The target was bacterial UDP-2-acetamido-2,6-dideoxy-beta-L-talose 4-dehydrogenase.

Target sequence: MYSTYLSYLPSTDFSYPLLMNVDDRGSFTEFIKTPDRGQVSVNISKPGITKGNHWHHTKNEKFLVVSGKGVIRFRHVNDDEIIEYYVSGDKLEVVDIPVGYTHNIENLGDTDMVTIMWVNEMFDPNQPDTYFLEV

Starting antibody Fv (VH and VL, each numbered sequentially): VH: QVQLKESGPGLVAPSQSLSITCTVSGFSLSDHNVNWVRQPPEKGLEWLGMIFADGITRYNSALKSRLSITKDNSKSQVFLKMNSLQTDDTARYYCAMGYGSLALAYWGQGTLVTVSA VL: NIMMTQSPSSLAVSAGEKVTMSCKSSQSLNTNQPWAILLAWYQQKPGQSPKLLIYWASNRASGVPDRFTGSGSGTDFTLTINSVQTEDLAVYYCHQFKKLSTFGGGTKLEIK

Modelled complex:
């Protein structure tokens, strides 16, 4: 039904804007939200910016850097070993972030870094599942 | 324009503590990491430690028990404290930062600290 | 815990000559990405602060002349100055930032 509906729209109606959460560090924009298949968002980090430092009991995440160069750091909340994965848009690589790992992502380049972020949305909305912890 | 400037005591007696302030401009401490490096007279560079944008610290393992790095983002200041000074702690102390590459692209002019009995 | 060894400790050349100097690490500085080799080179002229020349083993920092070239991977790295100028009188340091941070002992370059 939806795919058929789109084919009848005028060409001026084929797009819609997103709500961008913009600040001096970059932006974060929700792209696709589903009740049972997760959420996809677009993160833009300016040069040198680090974002993250959190973990989840039940949520897992996927990060995909599509432009720029960076590093994703994680540590299990019960451990002091830091794991680093270097990432770039020149070689697309999904980084899985398991439950129980605090993590961050840093833009190591001199241009904006664009990261596609997915989270599985498996959480109780009456009990938040995002906890700050420095990596 | 990125700038870093160290300010320290100059002369310190042995067994006392050292406090050096790095004042930065042209960038935010909440977004960038800052490193401390020292150089004894006529000798090479020695990395002391760093503070990340998010406040995490890392230290040279040989000096860790004597070092503390803190910062005040609102004042654009990073602080180095070193306890139990000895004469071999005499050095020029630098703060430095890497903009986006983790290599140290920007350096202060350094401040000389002499530890003399 | 990564040791850095530079050689030679000093050398002297005439202006216009080619210079190479070596830096070796006790562990590989490679990462999961071929561009992310966690080694840098610095120049320190007499009385001055260090200046970044090369980052990620082979990337020239902004404003650094083309005569400076970094190369190498794994544990073996080279800084090359293709045609030495009189203003290149300095001590050159390599620096690893893969596991904490460590500088090499330096290579002093003199111009005859």
């Amino acid at each position: 039904m939806y795919s058929t509906y789109l084919s009848y729209l005028p060409s001026t109606d084929f797009s819609y804007p997103l709500l961008m959460n913009v600040d001096d560090r970059g932006s974060f924009t929700e792209f696709i939200k589903t009740p049972d298949r997760g959420q996809v968002s677009v993160n833009i980090s300016k040069p040198g910016i680090t974002k993250g430092n959190h973990w989840h009991h039940t949520k897992n995440e996927k990060f995909l850097v599509v432009s720029g160069k960076g590093v994703i750091r994680f540590r299990h909340v019960n451990d002091d070993e830091i794991i680093e994965y270097y990432v770039s848009g020149d070689k697309l690589e999904v980084v899985d972030i398991p439950v129980g790992y605090t993590h961050n992502i840093e833009n190591l380049g001199d241009t904006d870094m664009v990261t596609i972020m997915w989270v599985n949305e498996m959480f109780d909305p009456n009990q938040p599942d995002t906890y700050f912890l420095e990596v | 324009q990125v700038q870093l400037k160290e300010s320290g005591p100059g002369l310190v007696a042995p067994s006392q503590s050292l406090s050096i302030t790095c004042t930065v401009s042209g960038f935010s401490l909440s977004d960038h990491n800052v490193n401390w490096v020292r150089q004894p007279p006529e000798k090479g560079l020695e990395w002391l430690g760093m503070i990340f944008a998010d406040g995490i610290t890392r230290y040279n393992s040989a000096l860790k028990s004597r070092l503390s790095i803190t910062k005040d983002n609102s004042k654009s200041q990073v602080f180095l404290k070193m306890n139990s000074l000895q004469t071999d702690d005499t050095a020029r102390y630098y703060c430095a930062m890497g903009y986006g590459s983790l290599a140290l692209a920007y350096w202060g002019q350094g401040t000389l600290v002499t530890v003399s009995a | 815990n990564i040791m850095m060894t530079q050689s030679p400790s000093s050398l002297a050349v005439s202006a216009g000559e080619k210079v190479t100097m070596s830096c070796k690490s006790s562990q590989s500085l490679n990462t999961n990405q071929p561009w992310a080799i966690l080694l840098a080179w610095y120049q320190q002229k007499p009385g001055q602060s260090p200046k970044l020349l090369i980052y990620w083993a082979s990337n020239r920092a902004s404003g650094v002349p083309d005569r400076f070239t970094g190369s190498g991977s794994g544990t073996d790295f080279t800084l090359t100055i293709n045609s030495v100028q009189t203003e290149d009188l300095a001590v050159y340091y390599c620096h690893q930032f893969k596991k904490l941070s460590t500088f090499g002992g330096g290579t002093k370059l003199e111009i005859k």

All structures and binding effects described here were predicted by computation, and none was measured.

## Mutant 1: VH 33 and 54, VL 38

Combining VH N33->H, VH D54->S and VL L38->E greatly reduced predicted binding, so the starting design remained the parent. In it, VH N33 grazed target E106, VH D54 hydrogen-bonded to target N53, and VL L38 rested against target Y86. The mutant could not be placed reliably. Putting a carboxylate against an aromatic ring may have been costly, but that substitution was not isolated.

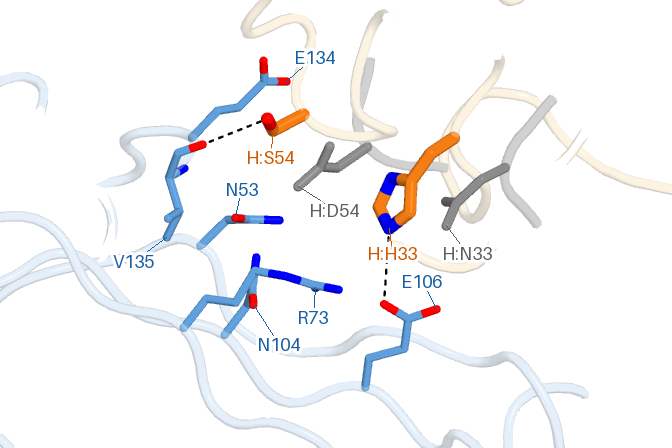
VH D54->S and VH N33->H near target N53, R73 and E106, with old side chains gray, new ones orange and target residues blue. These views use one predicted model apiece and draw its polar contacts as dashes; some don't hold up in repeat predictions, and the text doesn't count them.

## Mutant 2: VL 33

VL Q33->N left predicted binding essentially unchanged and was not kept. The shorter amide still lay against target Y86 but lost the hydrogen bond to its backbone. Meanwhile VL W35 gained contact with the same tyrosine, which may have offset the loss.

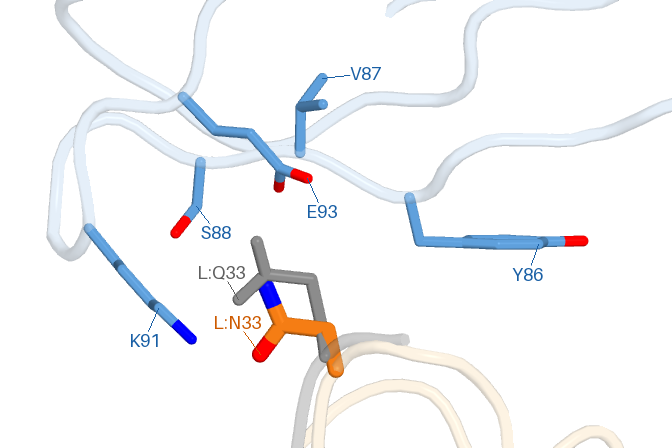
VL Q33->N beside target Y86, V87 and S88.

## Mutant 3: VH 54 and 102, VL 56

Predicted binding was reduced by VH D54->S, VH L102->R and VL W56->Y, and the parent was retained. Besides the bond from VH D54 to target N53, the substitutions affected a hydrophobic patch, where VH L102 and VL W56 both met target L108. A charged side chain and a smaller ring might cover that leucine less well, though no dependable model emerged to show this.

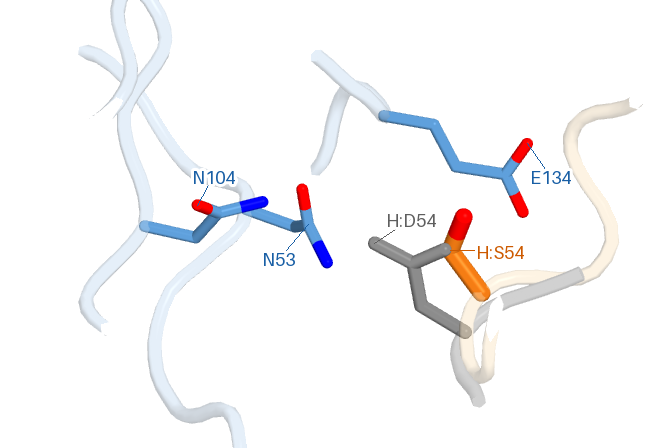
VH D54->S laid onto the parent's pose, near target N53, N104 and E134.

## Mutant 4: VL 31, 32, 33 and 36

Together, VL T31->L, N32->K, Q33->M and A36->V sharply reduced predicted binding and were discarded. All the original residues contacted target Y86, and VL N32 and Q33 also hydrogen-bonded to its backbone. The new arrangement was uncertain, but removing amides while adding bulk plausibly spoiled the close fit of CDR-L1.

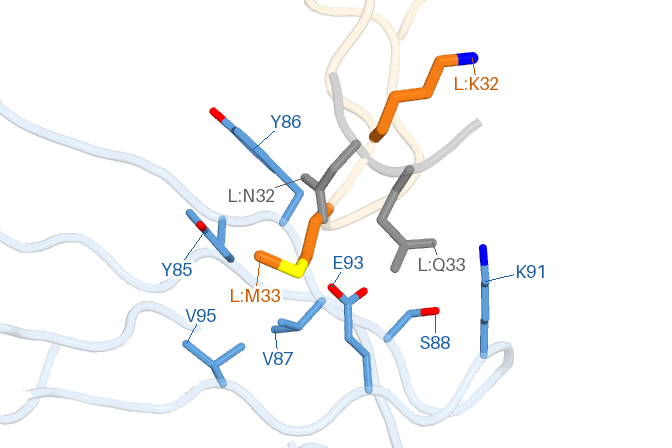
VL Q33->M and VL N32->K laid onto the parent's pose, beside target Y85, Y86 and V87.

## Mutant 5: VH 31, 58 and 102, VL 31

With VH D31->Y, VH R58->Y, VH L102->Y and VL T31->F, predicted binding was greatly reduced, and the parent stood. VH D31 had formed a salt bridge with target R25, while the others had touched target I82, L108 and Y86, respectively. Tyrosine cannot preserve a salt bridge, and the new rings may have crowded the interface. Without a reliable complex, the cause stayed unresolved.

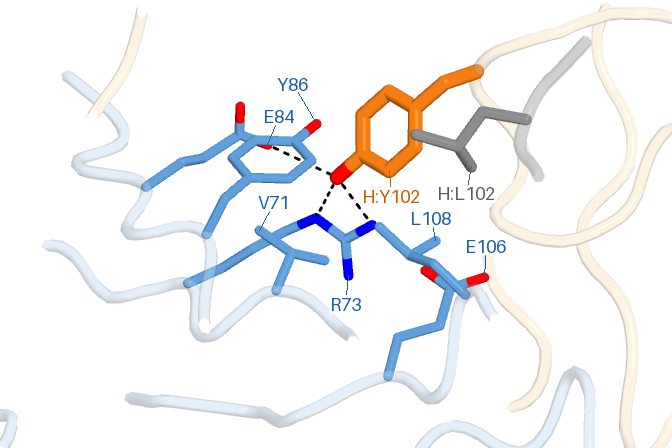
VH L102->Y among target R73, Y86, E106 and L108.

## Mutant 6: VH 54 and 99, VL 32

A large reduction in predicted binding followed VH D54->S, VH Y99->A and VL N32->Y, none of which was kept. VH Y99 had only brushed target P47, whereas VH D54 and VL N32 had hydrogen-bonded to target N53 and the target Y86 backbone. Disturbing those bonds was a possible cause, although the mutant's contacts could not be established.

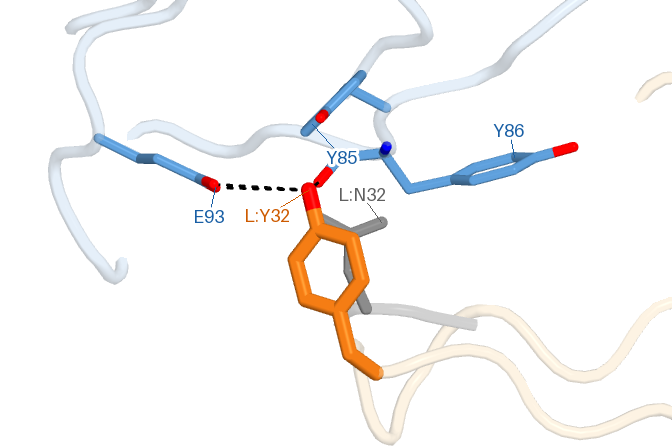
VL N32->Y beside target Y85, Y86 and E93.

## Mutant 7: VH 54, 55 and 99, VL 38

The set VH D54->S, VH G55->N, VH Y99->W and VL L38->T strongly reduced predicted binding and was dropped. VH G55 and Y99 had made only glancing contact with target E134 and P47. Serine and threonine may have been too short to maintain the contacts with target N53 and Y86, but the mutant's placement was too uncertain to tell.

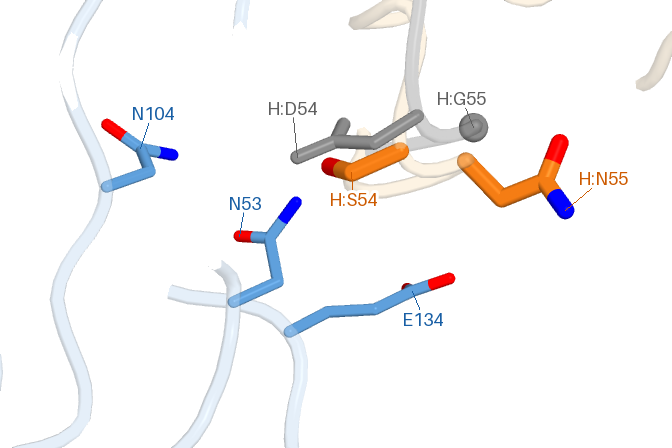
VH D54->S and VH G55->N near target N53, N104 and E134.

## Mutant 8: VH 99, VL 36 and 98

Predicted binding was much reduced with VH Y99->H, VL A36->L and VL K98->L, leaving the parent in place. VH Y99 and VL K98 had merely skimmed target P47 and E84, but the methyl group of VL A36 sat against target Y86. Leucine may not have fitted there, an inference drawn from the parent because the mutant gave no trustworthy complex.

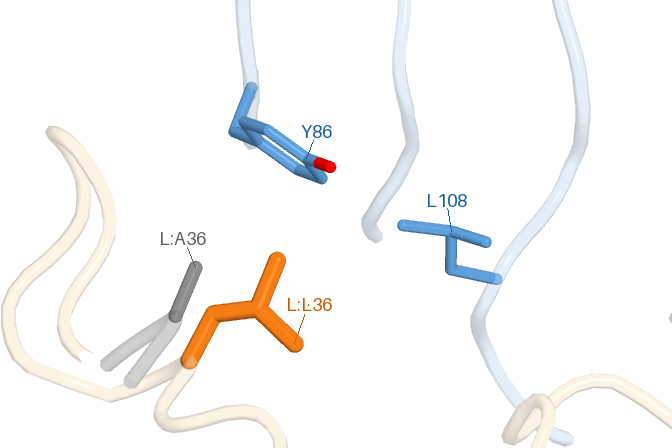
VL A36->L near target Y86 and L108.

## Mutant 9: VH 99

VH Y99->L improved predicted binding, and this mutant became the parent. The tyrosine had scarcely reached target P47, and the leucine made no persistent target contact, so local contacts did not explain the gain. Elsewhere, VL W35 came to rest on target Y86, perhaps reflecting a small shift in how the antibody sat.

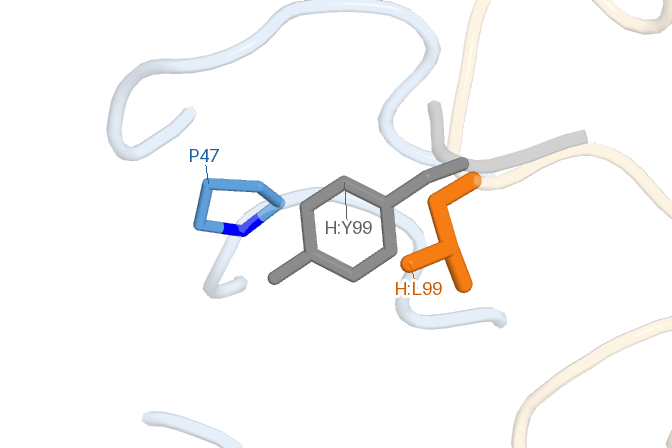
VH Y99->L near target P47.

## Mutant 10: VH 102

VH L102->W greatly reduced predicted binding and was rejected. The leucine had made an aliphatic contact with target L108, and with tryptophan no convincing binding mode was found. Because both side chains are hydrophobic, the result suggested a limit on size or shape.

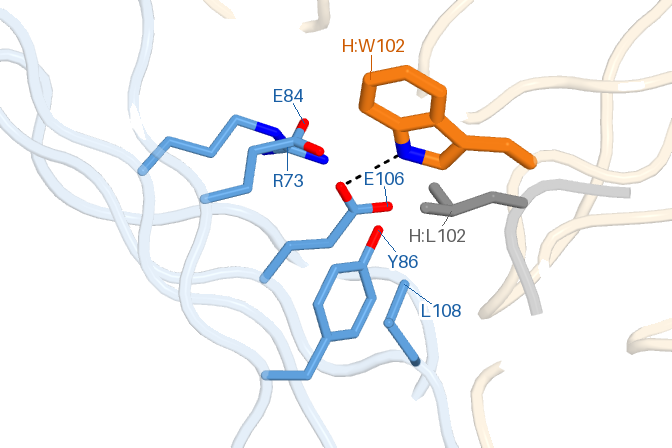
VH L102->W among target R73, Y86, E106 and L108.

## Mutant 11: VL 35

After VL W35->N, predicted binding was sharply reduced, so the tryptophan stayed. Its broad indole had spanned target K69, Y86 and S88. The mutant could not be positioned with confidence, but a small polar amide was unlikely to replace so much packing surface.

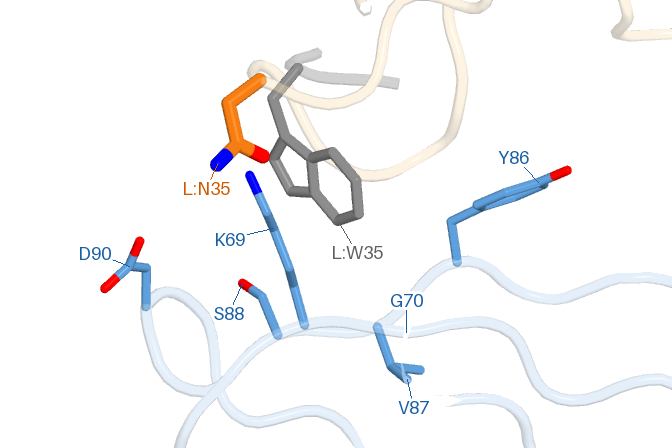
VL W35->N beside target K69, Y86 and S88.

## Mutant 12: VL 32

The single substitution VL N32->M caused a large reduction in predicted binding and was not carried forward. Asparagine had nestled against target Y85 and Y86 while hydrogen-bonding to the latter's backbone. Methionine offers packing but has no amide, so the polar interaction probably mattered, although the mutant's geometry remained unclear.

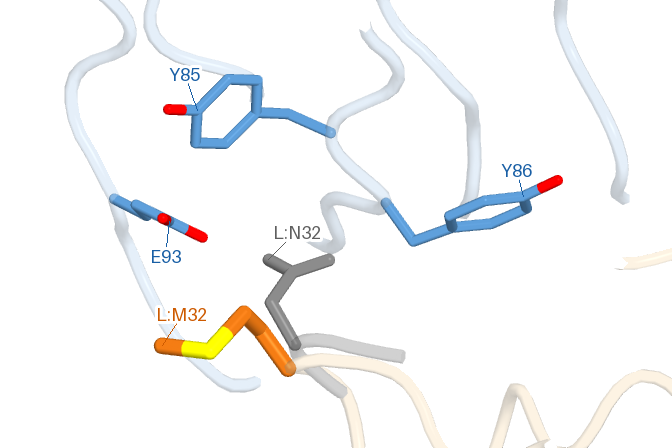
VL N32->M beside target Y85, Y86 and E93.

## Mutant 13: VH 33, 52 and 54, VL 33

Predicted binding was improved by VH N33->K, VH F52->L, VH D54->E and VL Q33->N, which all passed into the new parent. VH K33 turned a marginal contact with target E106 into a salt bridge, though it also approached the positive charge of target R73. VH F52 had grazed that arginine, whereas leucine made no steady contact.

VH E54 kept the aspartate's hydrogen bond to target N53 and its contact with target E134. It lost the packing on target N53 and a bond to the backbone of target V135, a residue that VH I56 also ceased to touch. VL N33 here preserved the bond to the target Y86 backbone, and VL W35 reached target V87, while VH D31 came near the like charge of target D24. The salt bridge may have helped outweigh the costs, but no substitution could be credited alone.

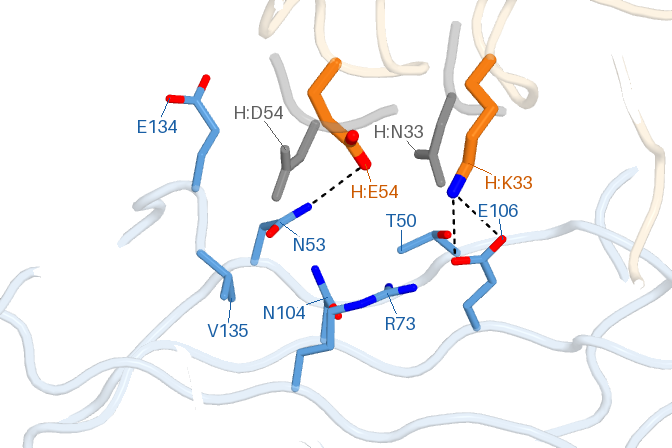
VH D54->E and VH N33->K among target N53, R73, E106 and E134.

## Mutant 14: VH 31, 32 and 56

Introducing VH D31->N, H32->Y and I56->G improved predicted binding, and the mutant replaced the parent. VH N31 gave up the salt bridge to target R25 but still lay against target R25 and I49, and it hydrogen-bonded to target D24 where aspartate had faced a like charge. VH Y32 retained the histidine's contact with target G48, adding contact with target I49 and a hydrogen bond to the target P47 backbone.

VH G56 exchanged side-chain packing on target E134 for a hydrogen bond from its own backbone. Nearby, VH E54 settled against target N53 and F132, and VH R58 bonded to the target V135 backbone. Relief of repulsion and a closer CDR-H2 fit were both plausible contributors, but their effects were not separated.

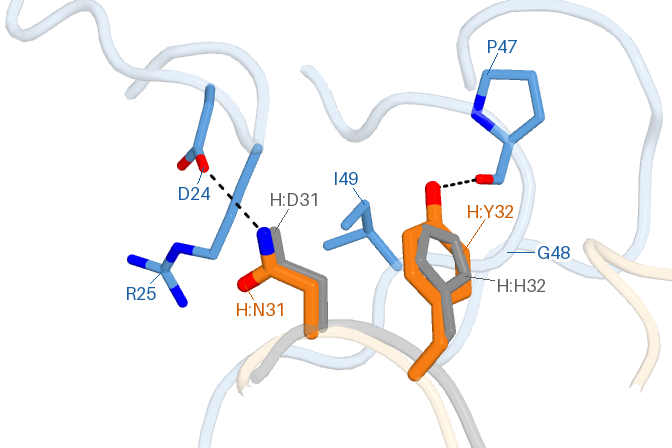
VH D31->N and VH H32->Y with target D24, R25, P47, G48 and I49.

## Mutant 15: VH 54, VL 32 and 36

VH E54->D, VL N32->H and VL A36->D greatly reduced predicted binding, and the parent was kept. VH E54 had contacted target N53 and F132, while both VL residues had met target Y86. No reliable complex was obtained. A shorter reach in VH, a disturbed bond to the target Y86 backbone, or a charge against that ring could each have contributed.

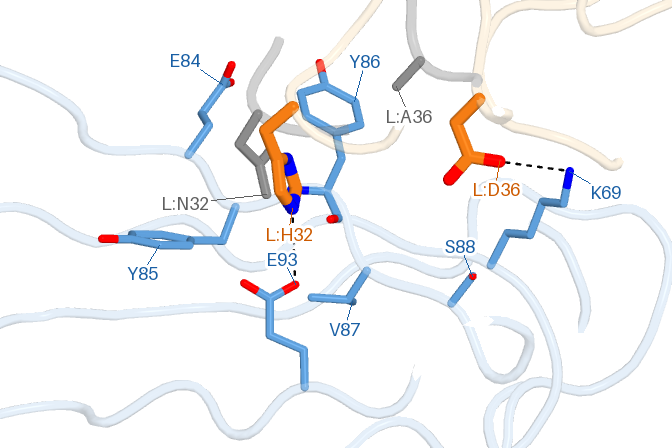
VL N32->H and VL A36->D near target K69, Y85 and Y86.

## The resulting design

Mutant 14 was the best overall, with predicted binding greatly improved over the start and an interface modelled with moderate confidence. It carried VH D31->N, H32->Y, N33->K, F52->L, D54->E, I56->G and Y99->L, together with VL Q33->N. In this model, VH L52 touched target E134, and VH L99 shared a main-chain hydrogen bond with target G48.

Final sequence: VH: QVQLKESGPGLVAPSQSLSITCTVSGFSLSNYKVNWVRQPPEKGLEWLGMILAEGGTRYNSALKSRLSITKDNSKSQVFLKMNSLQTDDTARYYCAMGLGSLALAYWGQGTLVTVSA VL: NIMMTQSPSSLAVSAGEKVTMSCKSSQSLNTNNPWAILLAWYQQKPGQSPKLLIYWASNRASGVPDRFTGSGSGTDFTLTINSVQTEDLAVYYCHQFKKLSTFGGGTKLEIK

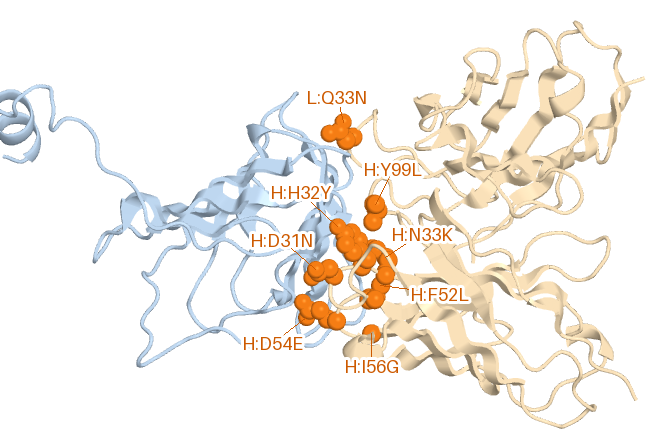
The whole final complex, with the target pale blue, the binder pale orange and side chains that differ from the start as orange spheres.

## What the target wanted

The predictions favored a close-fitting CDR-L1 around target Y86: a hydrogen-bonding asparagine at VL 32, a broad tryptophan at VL 35, and either amide at VL 33. Compact, uncharged VL T31, A36 and L38 completed that surface, although they were varied only in combination. At target L108, a medium-sized aliphatic residue at VH 102 was favored, alongside VL W56 and a main-chain hydrogen bond from VH S101.

The predicted gains came with changes mostly in VH. Leucine was preferred to tyrosine at VH 99. As parts of groups, the predictions also favored a neutral amide at VH 31 beside the opposite charges of target D24 and R25, tyrosine at VH 32 along target P47 to I49, lysine at VH 33 facing target E106, and VH L52, E54 and G56 near target N53, F132 and E134.

The clearest things to avoid were a bulky ring at VH 102, a small polar residue at VL 35 and loss of the amide at VL 32. With less certainty, the predictions also argued against adding bulk or charge around target Y86.